Reading a nanobody interface with an HMA domain-containing protein

The target is an HMA domain-containing protein from Acidobacteriaceae: MFRRKFLQLATLASAGALAPMDALATVKTATYHVKGFSCITCATGLDTMLAKEKGIQSSKSTYPEGLVKVAYDPKQTNERSIVAFITDLGFTVDSNPA

The starting binder is a nanobody: EVQLVESGGGLVQAGESLRLSCAASGSISSFSSMGWYRQPPGKQREGVAAINIFGGTEYAESVKGRFAISKANAKNTVYLQMNSLRPEDTAVYYCKVRSRGTDYWGQGTQVTVSS

Numbering runs sequentially along each chain rather than by an antibody scheme. None of these binders has been made or tested, so all structures and binding effects are predictions.

The site spans helices and neighbouring loops. In the binder's CDR2, F54 rests against target C42, G45, L46, M49 and F91, while N52, T57 and E58 form hydrogen bonds with the loops. CDR1 and CDR3 both reach target D88. Each design modifies the best binder so far, called the incumbent, and replacements always name binder residues.

What happens to binding when the nanobody carries F31->V/N52->V?

Result: Binding probably deteriorates sharply, and no reliable complex emerges. In the incumbent, F31 touches target M49, while N52 hydrogen-bonds to the backbone of target G36 and lies against G90 and F91. Valine's side chain cannot make that bond, though either replacement could be responsible.

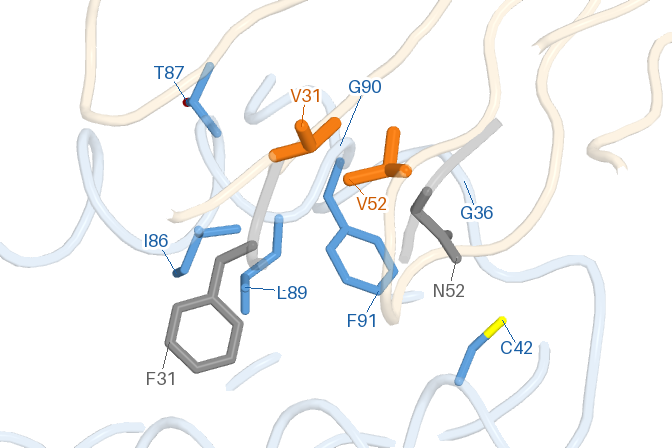
N52->V/F31->V on the earlier pose near target G36, G90 and F91, with old side chains gray, new ones orange and target residues blue. Throughout, dashed lines are the polar contacts of just the one model drawn; some don't hold up in repeat predictions, and the text doesn't count them.

Does the E58->D/G101->N variant retain less affinity than the incumbent?

Result: No, it is predicted to hold more, and becomes the incumbent. The shorter D58 still meets target K35 but loses the hydrogen bond to T92. N101 keeps glycine's backbone bond to target D88. These contacts do not explain the gain.

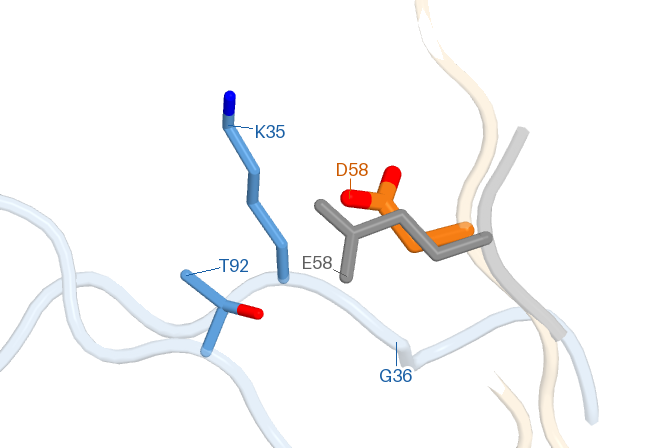
E58->D beside target K35, G36 and T92.

Does S33->R/N101->W reduce affinity for the target?

Result: Yes, predicted affinity falls steeply, with no dependable pose. S33 normally hydrogen-bonds to the backbone of target T87 and D88, and N101 also bonds to D88. Two bulky side chains may crowd this close approach.

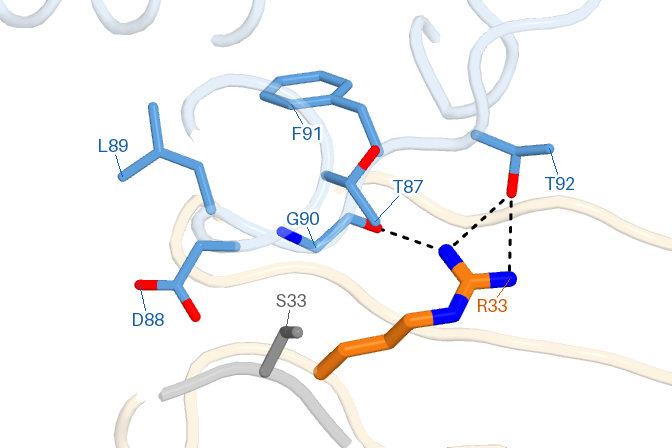
S33->R near target T87, D88 and L89.

Is the interaction likely to be reinforced by S33->T/N52->T/F54->W/D58->H?

Result: No, it is likely to be badly undermined, and the binder's placement becomes uncertain. Tryptophan may overfill F54's hydrophobic patch, T52 may fall short of target G36, and H58 removes a negative charge beside target K35. The four effects cannot be separated.

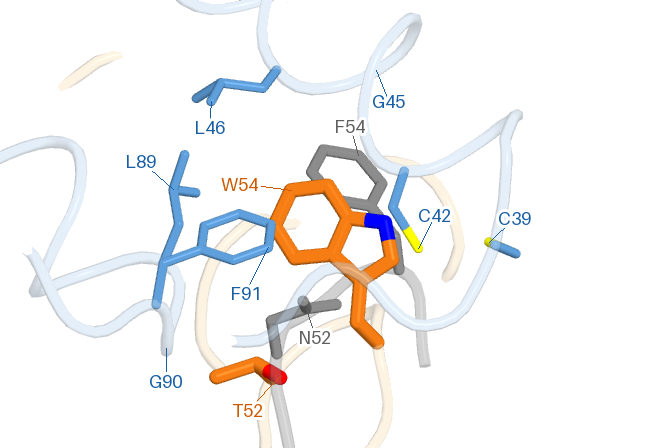
F54->W/N52->T near target C42, G45, L46 and F91.

Would the I51->W/I53->P variant bind better or worse than the incumbent?

Result: Much worse, by prediction, with no convincing complex. I51 only grazes target G90, but I53 lies against target L89, and their backbones share a hydrogen bond. Proline lacks an amide hydrogen and restricts the backbone, so it may disrupt that pairing; tryptophan could also distort the loop.

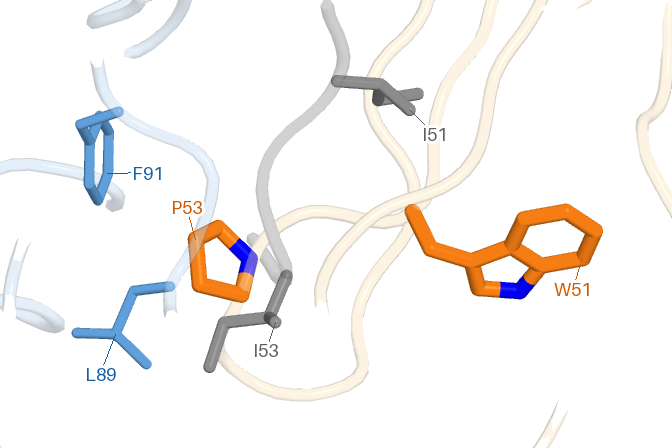
I53->P/I51->W near target L89 and F91.

How does binding respond to F31->I/S33->L?

Result: It probably deteriorates greatly, and no pose is trustworthy. Isoleucine removes the aromatic ring beside target M49. Leucine puts hydrophobic bulk where serine's hydroxyl meets the backbone of target T87 and D88, plausibly a poor fit.

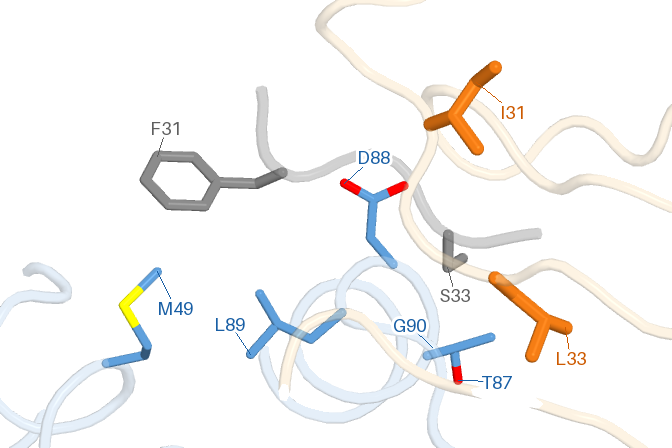
S33->L/F31->I near target M49, T87 and D88.

Does the S33->N/N52->D/T57->S/R100->K variant retain less affinity than the incumbent?

Result: Yes, it is expected to retain far less, and its pose is unresolved. Serine could preserve T57's backbone bond to target S38, and lysine keeps R100's charge near target D88. Aspartate at 52 is one suspect, since it lacks asparagine's ability to donate a hydrogen bond to target G36.

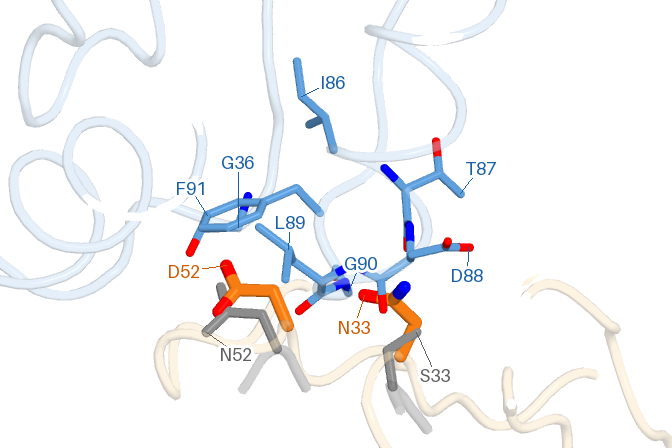
N52->D/S33->N on the earlier pose near target G36, D88 and G90.

Does S33->N/T57->I reduce the binder's affinity?

Result: Yes, modelled affinity decreases. N33 keeps the bond to the backbone of target D88 and touches G90, but loses the bond to T87. I57 retains its backbone bond to target S38, while binder F31 leaves target M49. The larger residue at 33 may be shifting CDR1.

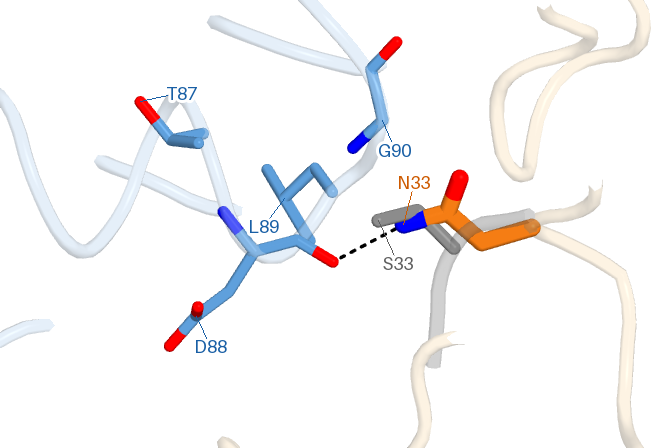
S33->N beside target T87, D88 and G90.

Is N52->F/I53->L likely to reinforce the interaction?

Result: No, it likely undermines it severely, leaving no credible pose. Leucine could in principle keep the backbone bond to target L89. Phenylalanine, however, gives up N52's bond to target G36 and may be too large beside G90 and F91.

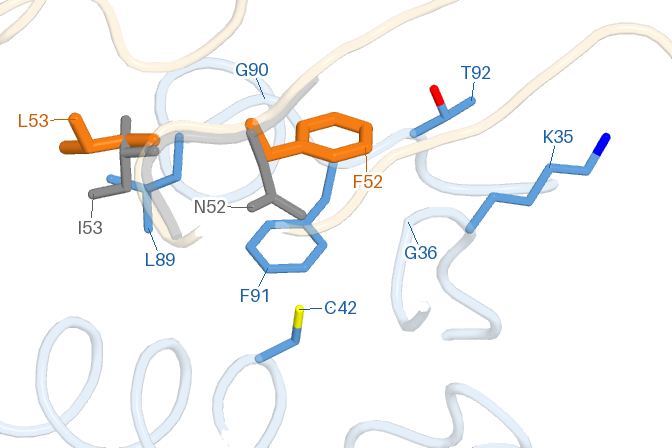
N52->F/I53->L on the earlier pose near target G36, L89, G90 and F91.

Would S33->G/I53->V bind better or worse than the incumbent?

Result: Better, by prediction, and both replacements carry forward. G33 bonds backbone to backbone with target D88, replacing serine's bonds to T87 and D88. V53 preserves both the packing and the backbone bond with target L89. Smaller side chains may let the main chains meet more comfortably.

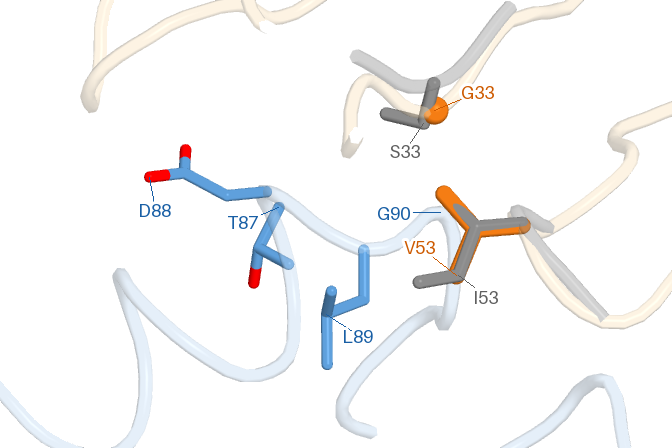
S33->G/I53->V beside target D88 and L89.

What happens to binding with G56->Y/R98->I?

Result: It probably deteriorates drastically, and the binder cannot be placed reliably. G56 skims target G36, S38, C39 and C42, where a ring may not fit. Isoleucine also removes the charge behind R98's salt bridge to target D88.

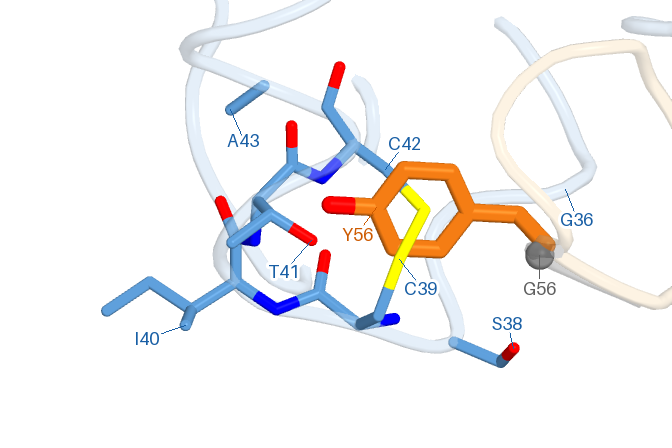
G56->Y on the earlier pose near target G36, S38, C39 and C42.

Does the V53->I/T57->I variant retain less affinity than the incumbent?

Result: No, it is predicted to retain about the same, so the incumbent stays. The backbone bonds to target L89 and S38 survive, which may explain the tolerance. Restoring I53 at no evident cost hints that G33 drives the earlier gain, although I57 could mask a difference.

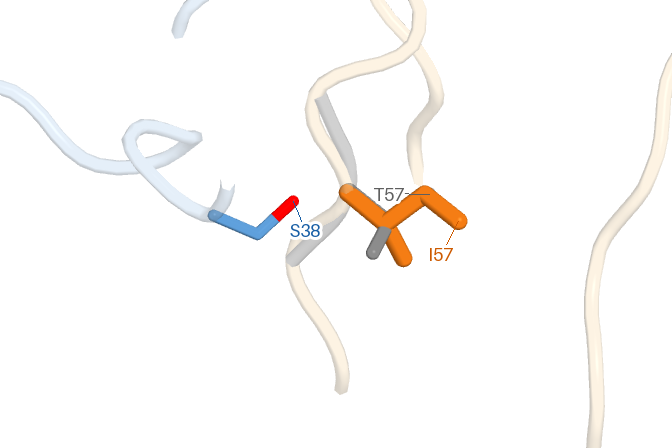
T57->I beside target S38.

Does S32->N/G33->R/G56->D/R100->K reduce affinity?

Result: Yes, computed affinity drops heavily, without a dependable complex. S32 and R100 only brush target D88, so suspicion falls on the glycines. Side chains there could obstruct G33's approach to target D88 and G56's approach to the loop around target S38.

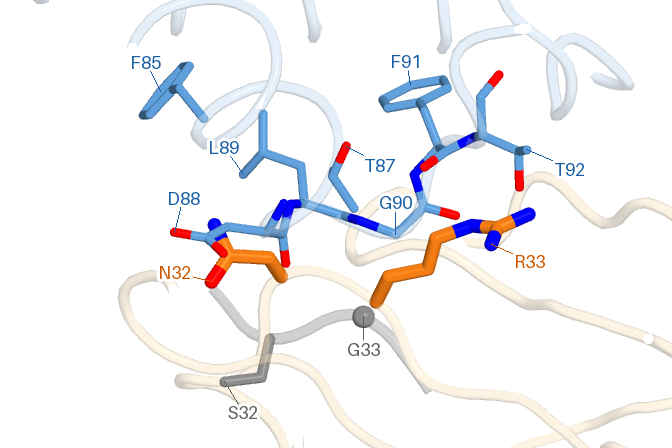
G33->R/S32->N on the earlier pose near target T87, D88 and L89.

Is the interaction likely to be reinforced by F54->A/D58->Y?

Result: No, it is likely to be greatly undermined, and the pose is uncertain. Alanine's methyl group cannot cover the patch around target L46 and F91 as F54's ring does. Tyrosine also removes the acid beside target K35, so the loss may have two sources.

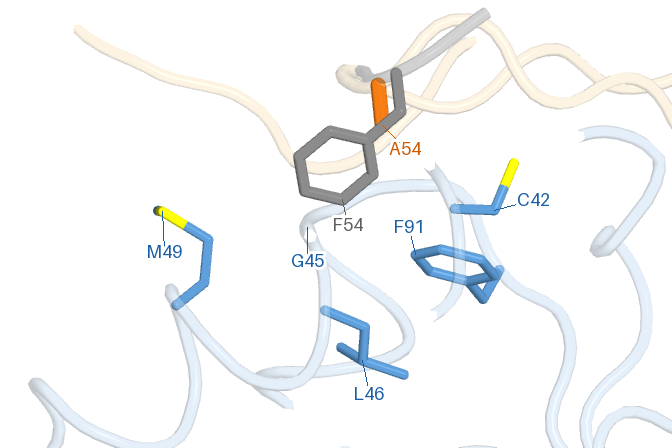
F54->A on the earlier pose near target C42, G45, L46, M49 and F91.

Would F31->Y/D58->E bind better or worse than the incumbent?

Result: Neither; predicted binding is about the same, and the incumbent stays. Y31 keeps contact with target M49 and adds L89, while E58 regains the hydrogen bond to target T92. Extra contacts need not make a better design.

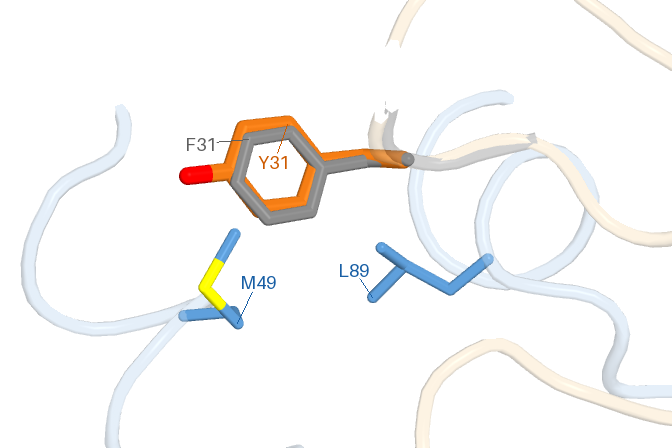
F31->Y beside target M49 and L89.

What happens to binding when the binder carries F31->W/R98->L?

Result: It probably deteriorates sharply. W31 still touches target M49, while L98 rests against target D88 and G90 without the salt bridge. The backbone bond to D88 passes from binder N101 to R100, which also packs against it. This suggests a rearranged CDR3 that leaves the acid poorly compensated, though tryptophan may contribute.

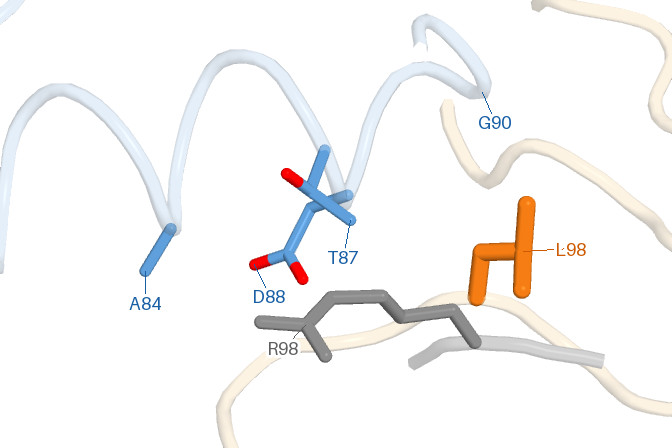
R98->L near target A84, T87, D88 and G90.

Does the S32->G/T57->D/R98->S/N101->R variant retain less affinity than the incumbent?

Result: No, it is predicted to hold more, and becomes the incumbent. R101 keeps the backbone bond to target D88, packs against F85 and D88, and forms a salt bridge with target E53. D57 adds a side-chain hydrogen bond to target S38, while G32 only grazes target D88 and L89. S98 touches target D88 without a salt bridge, and F31 leaves target M49, so neither lost contact appears essential. The new contacts plausibly outweigh them, but no single replacement can take the credit.

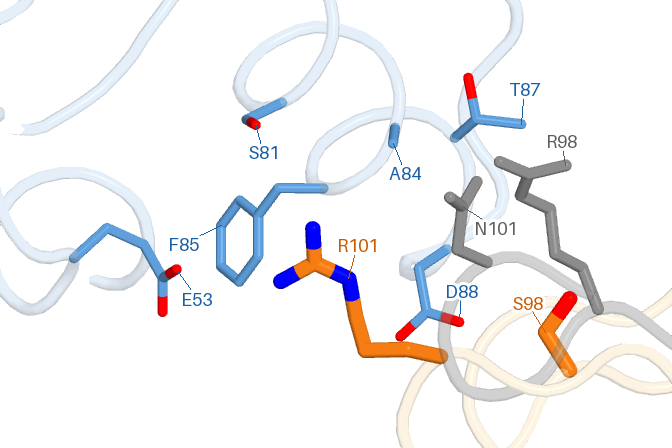
N101->R/R98->S near target E53, F85 and D88.

Does G56->R/D58->N reduce the binder's affinity?

Result: Yes, expected affinity decreases greatly, and no reliable pose remains. Arginine may crowd the target loop around S38 and C39. In the incumbent, D58 touches target K35 and hydrogen-bonds to T92; neutral asparagine could weaken the attraction to that lysine.

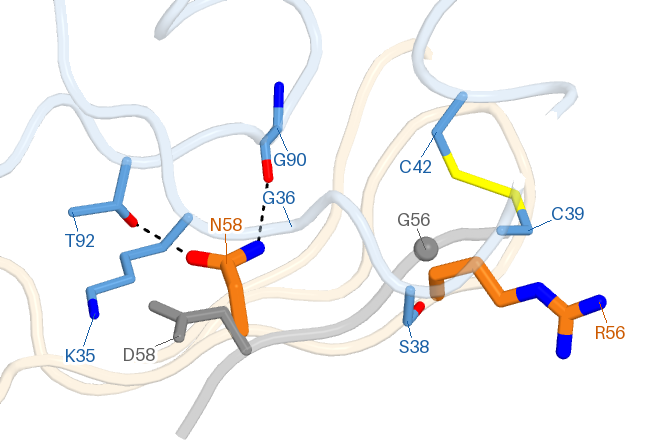
D58->N/G56->R near target K35, S38, C39 and T92.

The best design carries S32->G/S33->G/I53->V/T57->D/E58->D/R98->S/G101->R. It has a confidently modelled interface and is predicted to bind far better than the start.

Its sequence is: EVQLVESGGGLVQAGESLRLSCAASGSISSFGGMGWYRQPPGKQREGVAAINVFGGDDYAESVKGRFAISKANAKNTVYLQMNSLRPEDTAVYYCKVSSRRTDYWGQGTQVTVSS

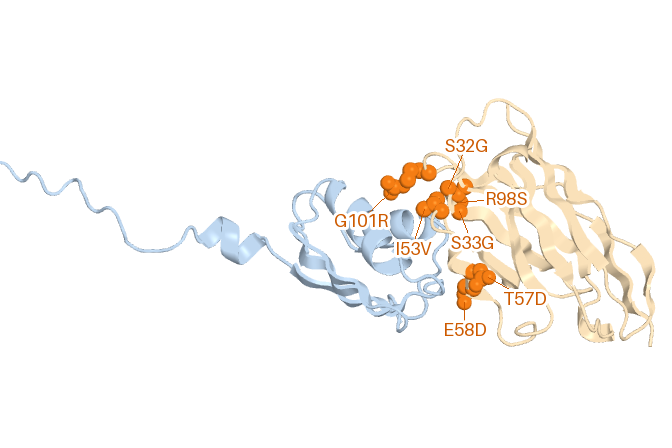
The whole final complex, with the target pale blue, the binder pale orange and side chains that differ from the start as orange spheres.

The predictions favor an interface built around CDR2: phenylalanine at 54 on the target's hydrophobic patch, asparagine at 52 bonding to the backbone of target G36, and valine or isoleucine at 53 pairing with target L89. Aspartate at 57 suits target S38, though isoleucine can be tolerated, and either acidic residue at 58 suits target K35 and T92. In the other loops, they favor glycine at 33 against target D88 and arginine at 101 reaching target E53 and F85, a setting in which serine at 98 suffices.

They disfavor designs with bulk at 33, a replacement for glycine at 56, proline at 53, a hydrophobic residue at 98, no acid at 58, or changes to N52 or F54. Because every design combines replacements, each of these preferences is an inference.